A surface that mixes aromatic rings with arginines asks two things of a binder: it must cover greasy side chains while accommodating the charges between them. The site studied here, on the holo-[acyl-carrier-protein] synthase of a Verrucomicrobiales bacterium, was such a surface, and the binder was a nanobody. All structures and outcomes came from computational prediction, and none from measurement.

Target sequence: MIVGTGLDIIDVERVRAIHQRWGDRFLSRFLGDAEKAYFCAAADPAPGIAARFAAKEAVSKALGTGIGGRVGWHDIEIANEPSGRPNVTLQAGALEVLQELGGRQVLISLSHSQGQAAAMAVIEG

Starting nanobody, numbered sequentially along the chain: QVQLVESGGGLVQPGGRLRLSCAASGFTSNIFAVQWYRQSPGTERELVAAIDLDTPYTDYGDSVKGRFTISRDNAKTTVYLEMNSLKPEDTATYYCSAVSLVREYWGRGTQVTVSS

Structure prediction before any mutation:
Amino acid sequence: MIVGTGLDIIDVERVRAIHQRWGDRFLSRFLGDAEKAYFCAAADPAPGIAARFAAKEAVSKALGTGIGGRVGWHDIEIANEPSGRPNVTLQAGALEVLQELGGRQVLISLSHSQGQAAAMAVIEG
Amino acid sequence: QVQLVESGGGLVQPGGRLRLSCAASGFTSNIFAVQWYRQSPGTERELVAAIDLDTPYTDYGDSVKGRFTISRDNAKTTVYLEMNSLKPEDTATYYCSAVSLVREYWGRGTQVTVSS
Repeated sequence: MIVGTGLDIIDVERVRAIHQRWGDRFLSRFLGDAEKAYFCAAADPAPGIAARFAAKEAVSKALGTGIGGRVGWHDIEIANEPSGRPNVTLQAGALEVLQELGGRQVLISLSHSQGQAAAMAVIEG
Repeated sequence: QVQLVESGGGLVQPGGRLRLSCAASGFTSNIFAVQWYRQSPGTERELVAAIDLDTPYTDYGDSVKGRFTISRDNAKTTVYLEMNSLKPEDTATYYCSAVSLVREYWGRGTQVTVSS
């Protein structure tokens, strides 16, 4: 059963510009250390970074809360399997909200180009 | 709605000083920084100073380092630019910008003119 859905789309060039000026200060506001490390070897990390931002927004929308109050950026961790498939781990307030909804897991799909990054989230209960 | 209103511009003699203010309202939790930019006619916009709203971090453009100081009040509602030892080349429209994780918001600007 689907108990929540979320979608987000963002401008990659906006993310690139902010990342270029603010660097780690920008990334640390919404990414953990493991998530940041994933981008260390990338020739152009901006599309992937934008996709991570969109994914966390989409997950928070699927939870019905958005980011803030009960659900923070760091409550949602996104990692890639060796295949490249993204997965989501929730903790703290985000995990609590998931359980209140009767959700069992969060599934995401990411896409990006040089211009836009998009993410969707589905909560399965 | 995010709104930024600059004030404190004006005419000043070389070597003089001014204090610009950026009064902010409607900030969301995603706003993490404020920047000052300036632009003279026929030129590209230039970063003057930047301040992180949650840490002591500040940054300055090379042409103003040591002369200008960015600061903020405790409530993060007003950001200041103290401008000392002003030179004719500092003449420009000064813009305040608020930076979120995905976009920048801009004020209308305030004119600073440095001439004898």

In the starting model, the binder's F32 in CDR1 lay against the target's I18, W22, F26 and R29. From CDR2, Y57 rested on the target's W22 and R25, while D54 formed a salt bridge with its R29. L101 in CDR3 nestled among target residues F26, R29, F30, F53 and W73. This nanobody was the first working design.

The first trial changed Y to L at position 57, which shifted predicted binding unfavorably. Leucine still reached the target's W22 and R25, but a branched aliphatic group may have suited an indole and a guanidinium less well than a flat ring.

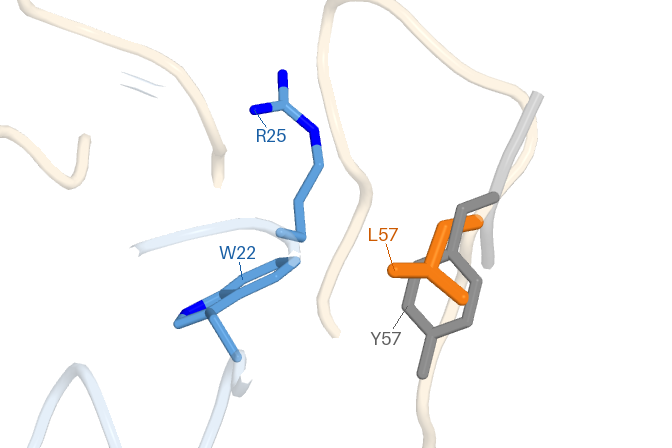
Y to L at position 57 beside target W22 and R25, with the old side chain gray, the new one orange and target residues blue. Here and below, any dashes link polar atoms that lie close in one sampled model; the text follows the consensus of the predictions, so the two can differ.

Y to D at position 57, together with L to F at position 101, likely made a looser binder than the working design. Aspartate left the target's W22 and only grazed R25, forming no salt bridge despite its charge. Phenylalanine kept all of leucine's partners. The contacts cast suspicion on position 57, although the edits were not separated.

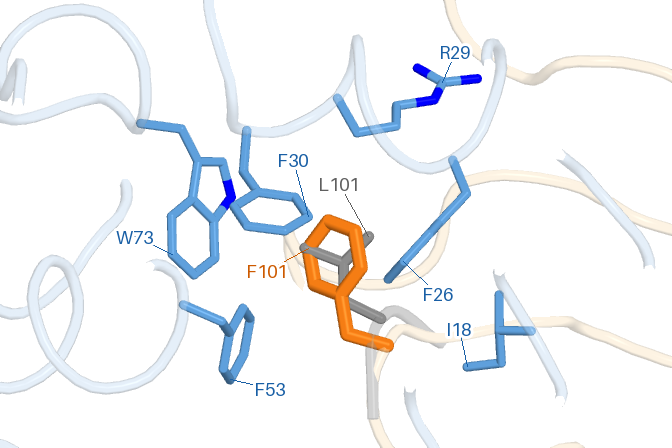
L to F at position 101, with target F26, F30, F53 and W73.

With F to T at position 32, predicted binding persisted about unchanged. Threonine retained only the target's R29, but the binder's V102 gained contact with target V15 and F26, which may have compensated. The working design kept its phenylalanine.

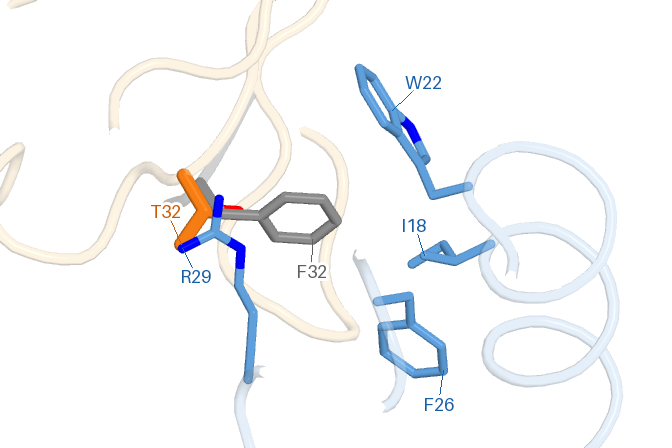
F to T at position 32, with target I18, W22, F26 and R29.

Placing Y to W at position 57 and V to M at position 99 in the working design moved predicted binding in the unfavorable direction. Methionine in CDR3 added the target's W22 to its contact with I18, but tryptophan held only R25. The binder's A50 also lost W22, and its F32 lost I18. Two larger side chains may have disturbed the fit.

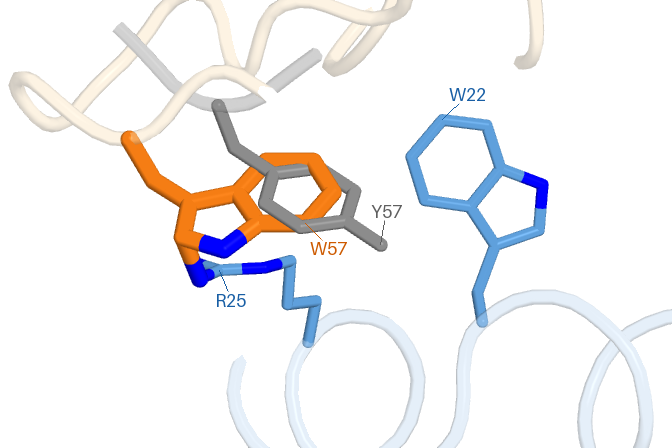
Y to W at position 57, with target W22 and R25.

A to V at position 33, in CDR1, probably loosened binding in the model. Valine touched the target's W22 as alanine had, but binder residues Q35 and A50 lost their hold on that ring, and L47 left the target's R21. There seemed to be little room for two more methyl groups.

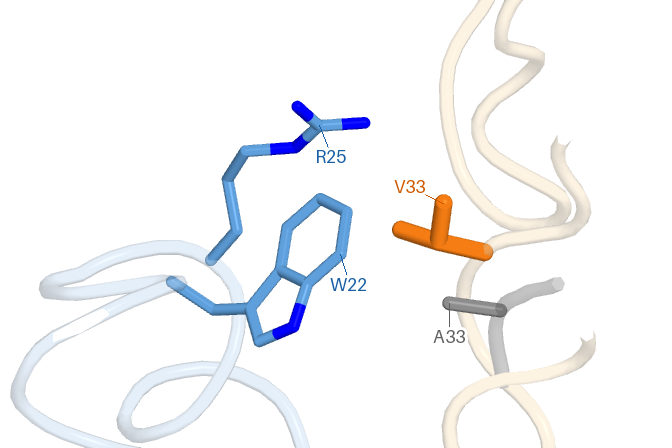
A to V at position 33, with target W22 and R25.

For Y to L at position 57 combined with L to Q at position 101, predicted binding deteriorated. The complex could not be modelled reliably. A polar amide would plausibly sit poorly among the target's aromatic rings, but leucine at 57 had already been unfavorable alone.

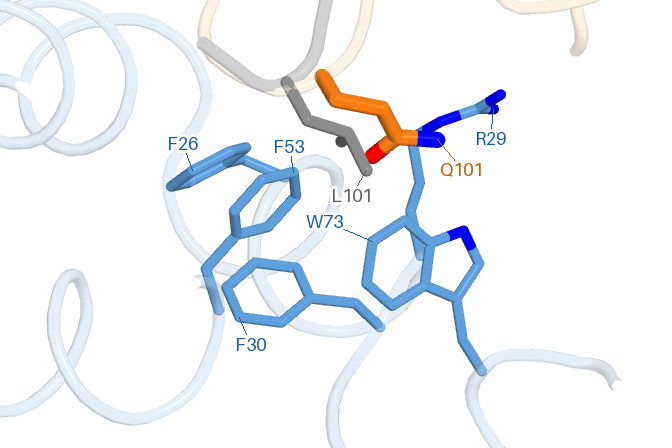
L to Q at position 101, with target F26, F30, F53 and W73.

F to L at position 32 shifted predicted binding sharply for the worse, leaving no trustworthy binding geometry. Lost ring contacts with the target's W22 and F26 could not be the whole reason, since threonine had given those up at no clear cost. The difference remained unexplained.

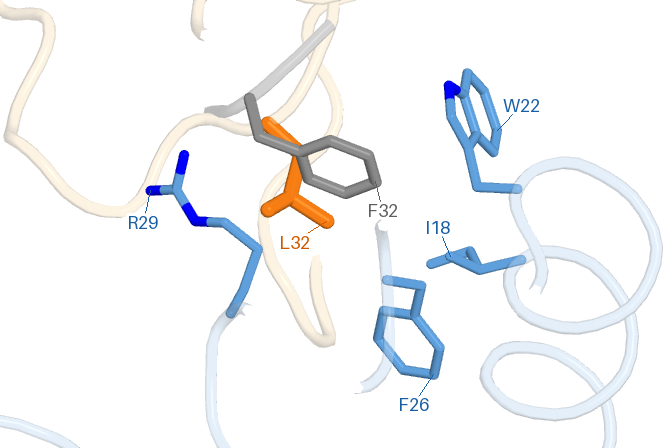
F to L at position 32, with target I18, W22, F26 and R29.

Y to R at position 57 was expected to make the binder looser than the working design. Its placement on the target was uncertain, though a positive charge near the target's R25 could have added repulsion to the loss of the ring.

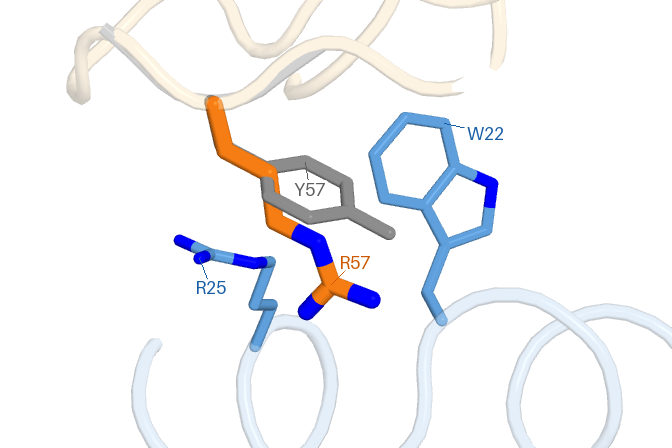
Y to R at position 57, laid onto the earlier design's pose, with target W22 and R25.

With S to D at position 29 and V to P at position 99, computed binding declined. Serine in CDR1 had brushed the target's R29, whereas aspartate found no stable partner. Proline kept valine's contact with target I18. These small differences did not account for the result.

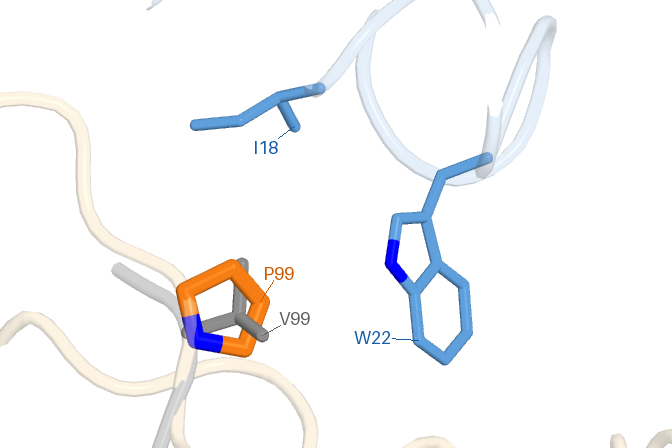
V to P at position 99, with target I18 and W22.

F to Q at position 32 and D to T at position 52, introduced together, shifted predicted binding very unfavorably. No dependable model of the complex emerged. Phenylalanine had covered a broad patch, while aspartate in CDR2 had only skirted the target's W22, R25 and R29, but neither edit could be blamed individually.

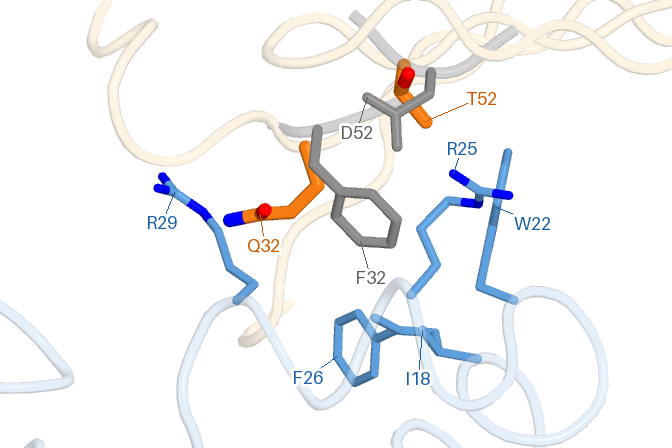
F to Q at position 32 and D to T at position 52, with target I18, W22, R25, F26 and R29.

D to L at position 52 likely made a tighter binder, according to the prediction. Leucine settled against the target's W22 and R25, suggesting that this spot rewarded nonpolar bulk more than an unpaired charge. Elsewhere, the binder's S29 reached target I67, its F32 reached F30, and its S100 backbone hydrogen-bonded to R14. The binder's Q35 lost its hydrogen bond to W22, as it had in several unfavorable trials, so that bond appeared dispensable. This variant became the working design.

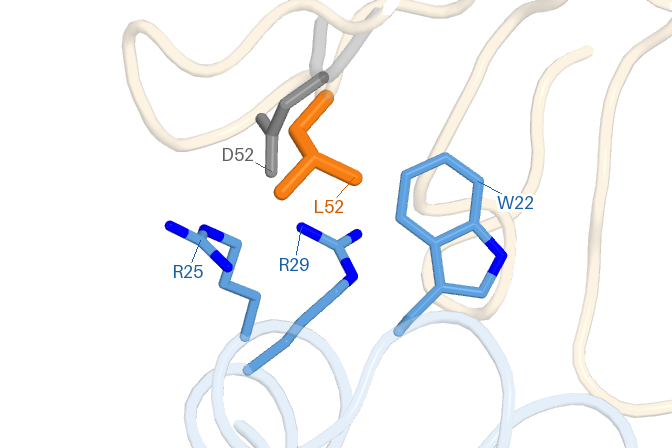
D to L at position 52, with target W22, R25 and R29.

For V to R at position 102 with E to D at position 104, predicted binding improved. Both original CDR3 residues had made only glancing contact with the target's R14. Arginine now formed salt bridges with target D8 and E57 and a hydrogen bond to the I9 backbone, while aspartate paired with R14. Matching charges on both sides offered a plausible reason, and both edits were carried forward.

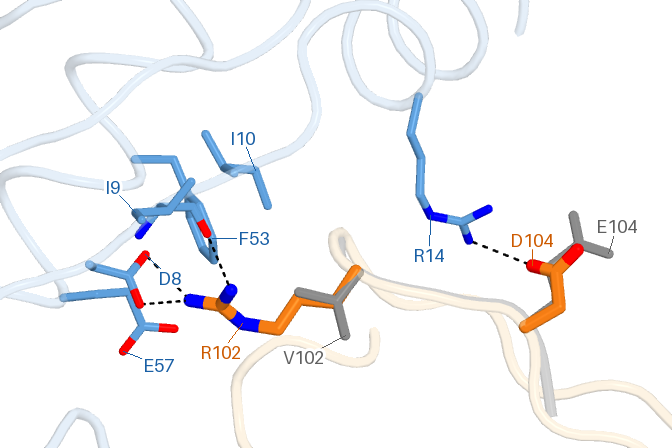
V to R at position 102 and E to D at position 104, with target D8, I9, R14 and E57.

L to V at position 101 and R to T at position 102 left predicted binding about where it was. Valine kept the backbone hydrogen bond to the target's R14 and contact with F26 and F53, but lost F30. Threonine gave up the salt bridges and merely skimmed target I10 and R14. The contacts did not explain this tolerance, which cautioned against crediting arginine alone for the preceding gain. Neither edit was kept.

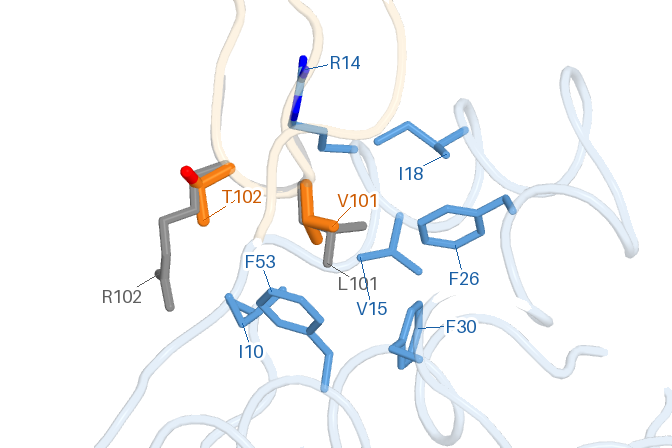
L to V at position 101 and R to T at position 102, with target I10, R14, F26, F30 and F53.

D to Y at position 54 and T to D at position 55, both in CDR2, shifted predicted binding favorably. Tyrosine gave up the salt bridge to the target's R29 but still lay against that residue. Position 55, previously without a consistent partner, gained packing and a salt bridge with target R25. Engaging both arginines may have outweighed the loss of a hydrogen bond from the binder's I31 backbone to R29. The pair entered the working design.

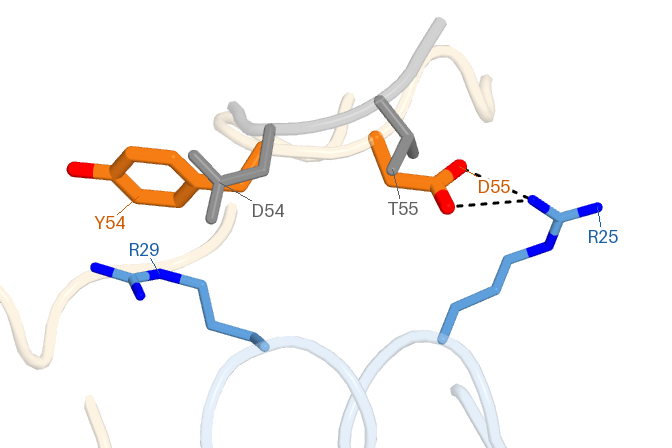
D to Y at position 54 and T to D at position 55, with target R25 and R29.

F to H at position 32 was predicted to give a looser binder. Histidine kept the target's W22 and F26 but lost I18, R29 and F30. The binder's I31 regained its bond to R29 and its V99 regained I18, evidently without making up the difference. The smaller, more polar ring may have covered this patch less well, and phenylalanine stayed.

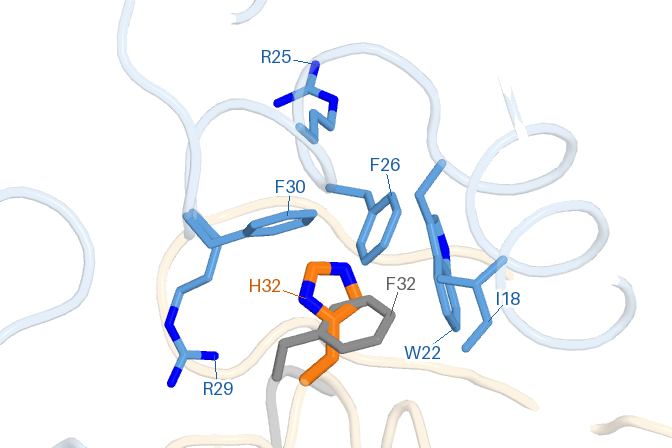
F to H at position 32, with target I18, W22, F26, R29 and F30.

The best design overall carried L52, Y54, D55, R102 and D104. Its interface was modelled with confidence, and its predicted binding was far better than that of the starting nanobody.

Final sequence: QVQLVESGGGLVQPGGRLRLSCAASGFTSNIFAVQWYRQSPGTERELVAAILLYDPYTDYGDSVKGRFTISRDNAKTTVYLEMNSLKPEDTATYYCSAVSLRRDYWGRGTQVTVSS

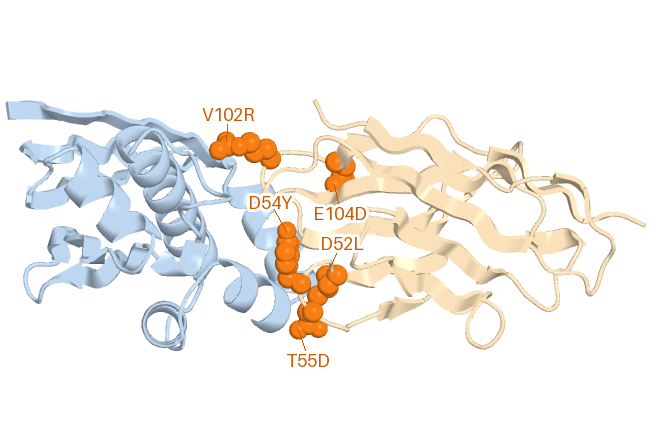
The whole final complex, with the target pale blue, the binder pale orange and side chains that differ from the start as orange spheres.

For this target, the predictions favored a nonpolar center bordered by complementary charges. At the center, the binder's F32 covered target I18, W22, F26, R29 and F30, while its L101 met F26, F30, F53 and W73. Around the target's W22, they favored a small alanine at binder position 33, leucine at 52 and tyrosine at 57. At the edges they favored two pairs, whose members were never introduced singly: binder Y54 and D55 against target R29 and R25, and binder R102 and D104 against target D8, E57 and R14. Smaller residues were tolerated at 101 and 102 together, as was threonine at 32. The changes to avoid were leucine or histidine at 32, extra bulk at 33, and replacement of Y57, which was unfavorable in every variant tried, alone or in combination.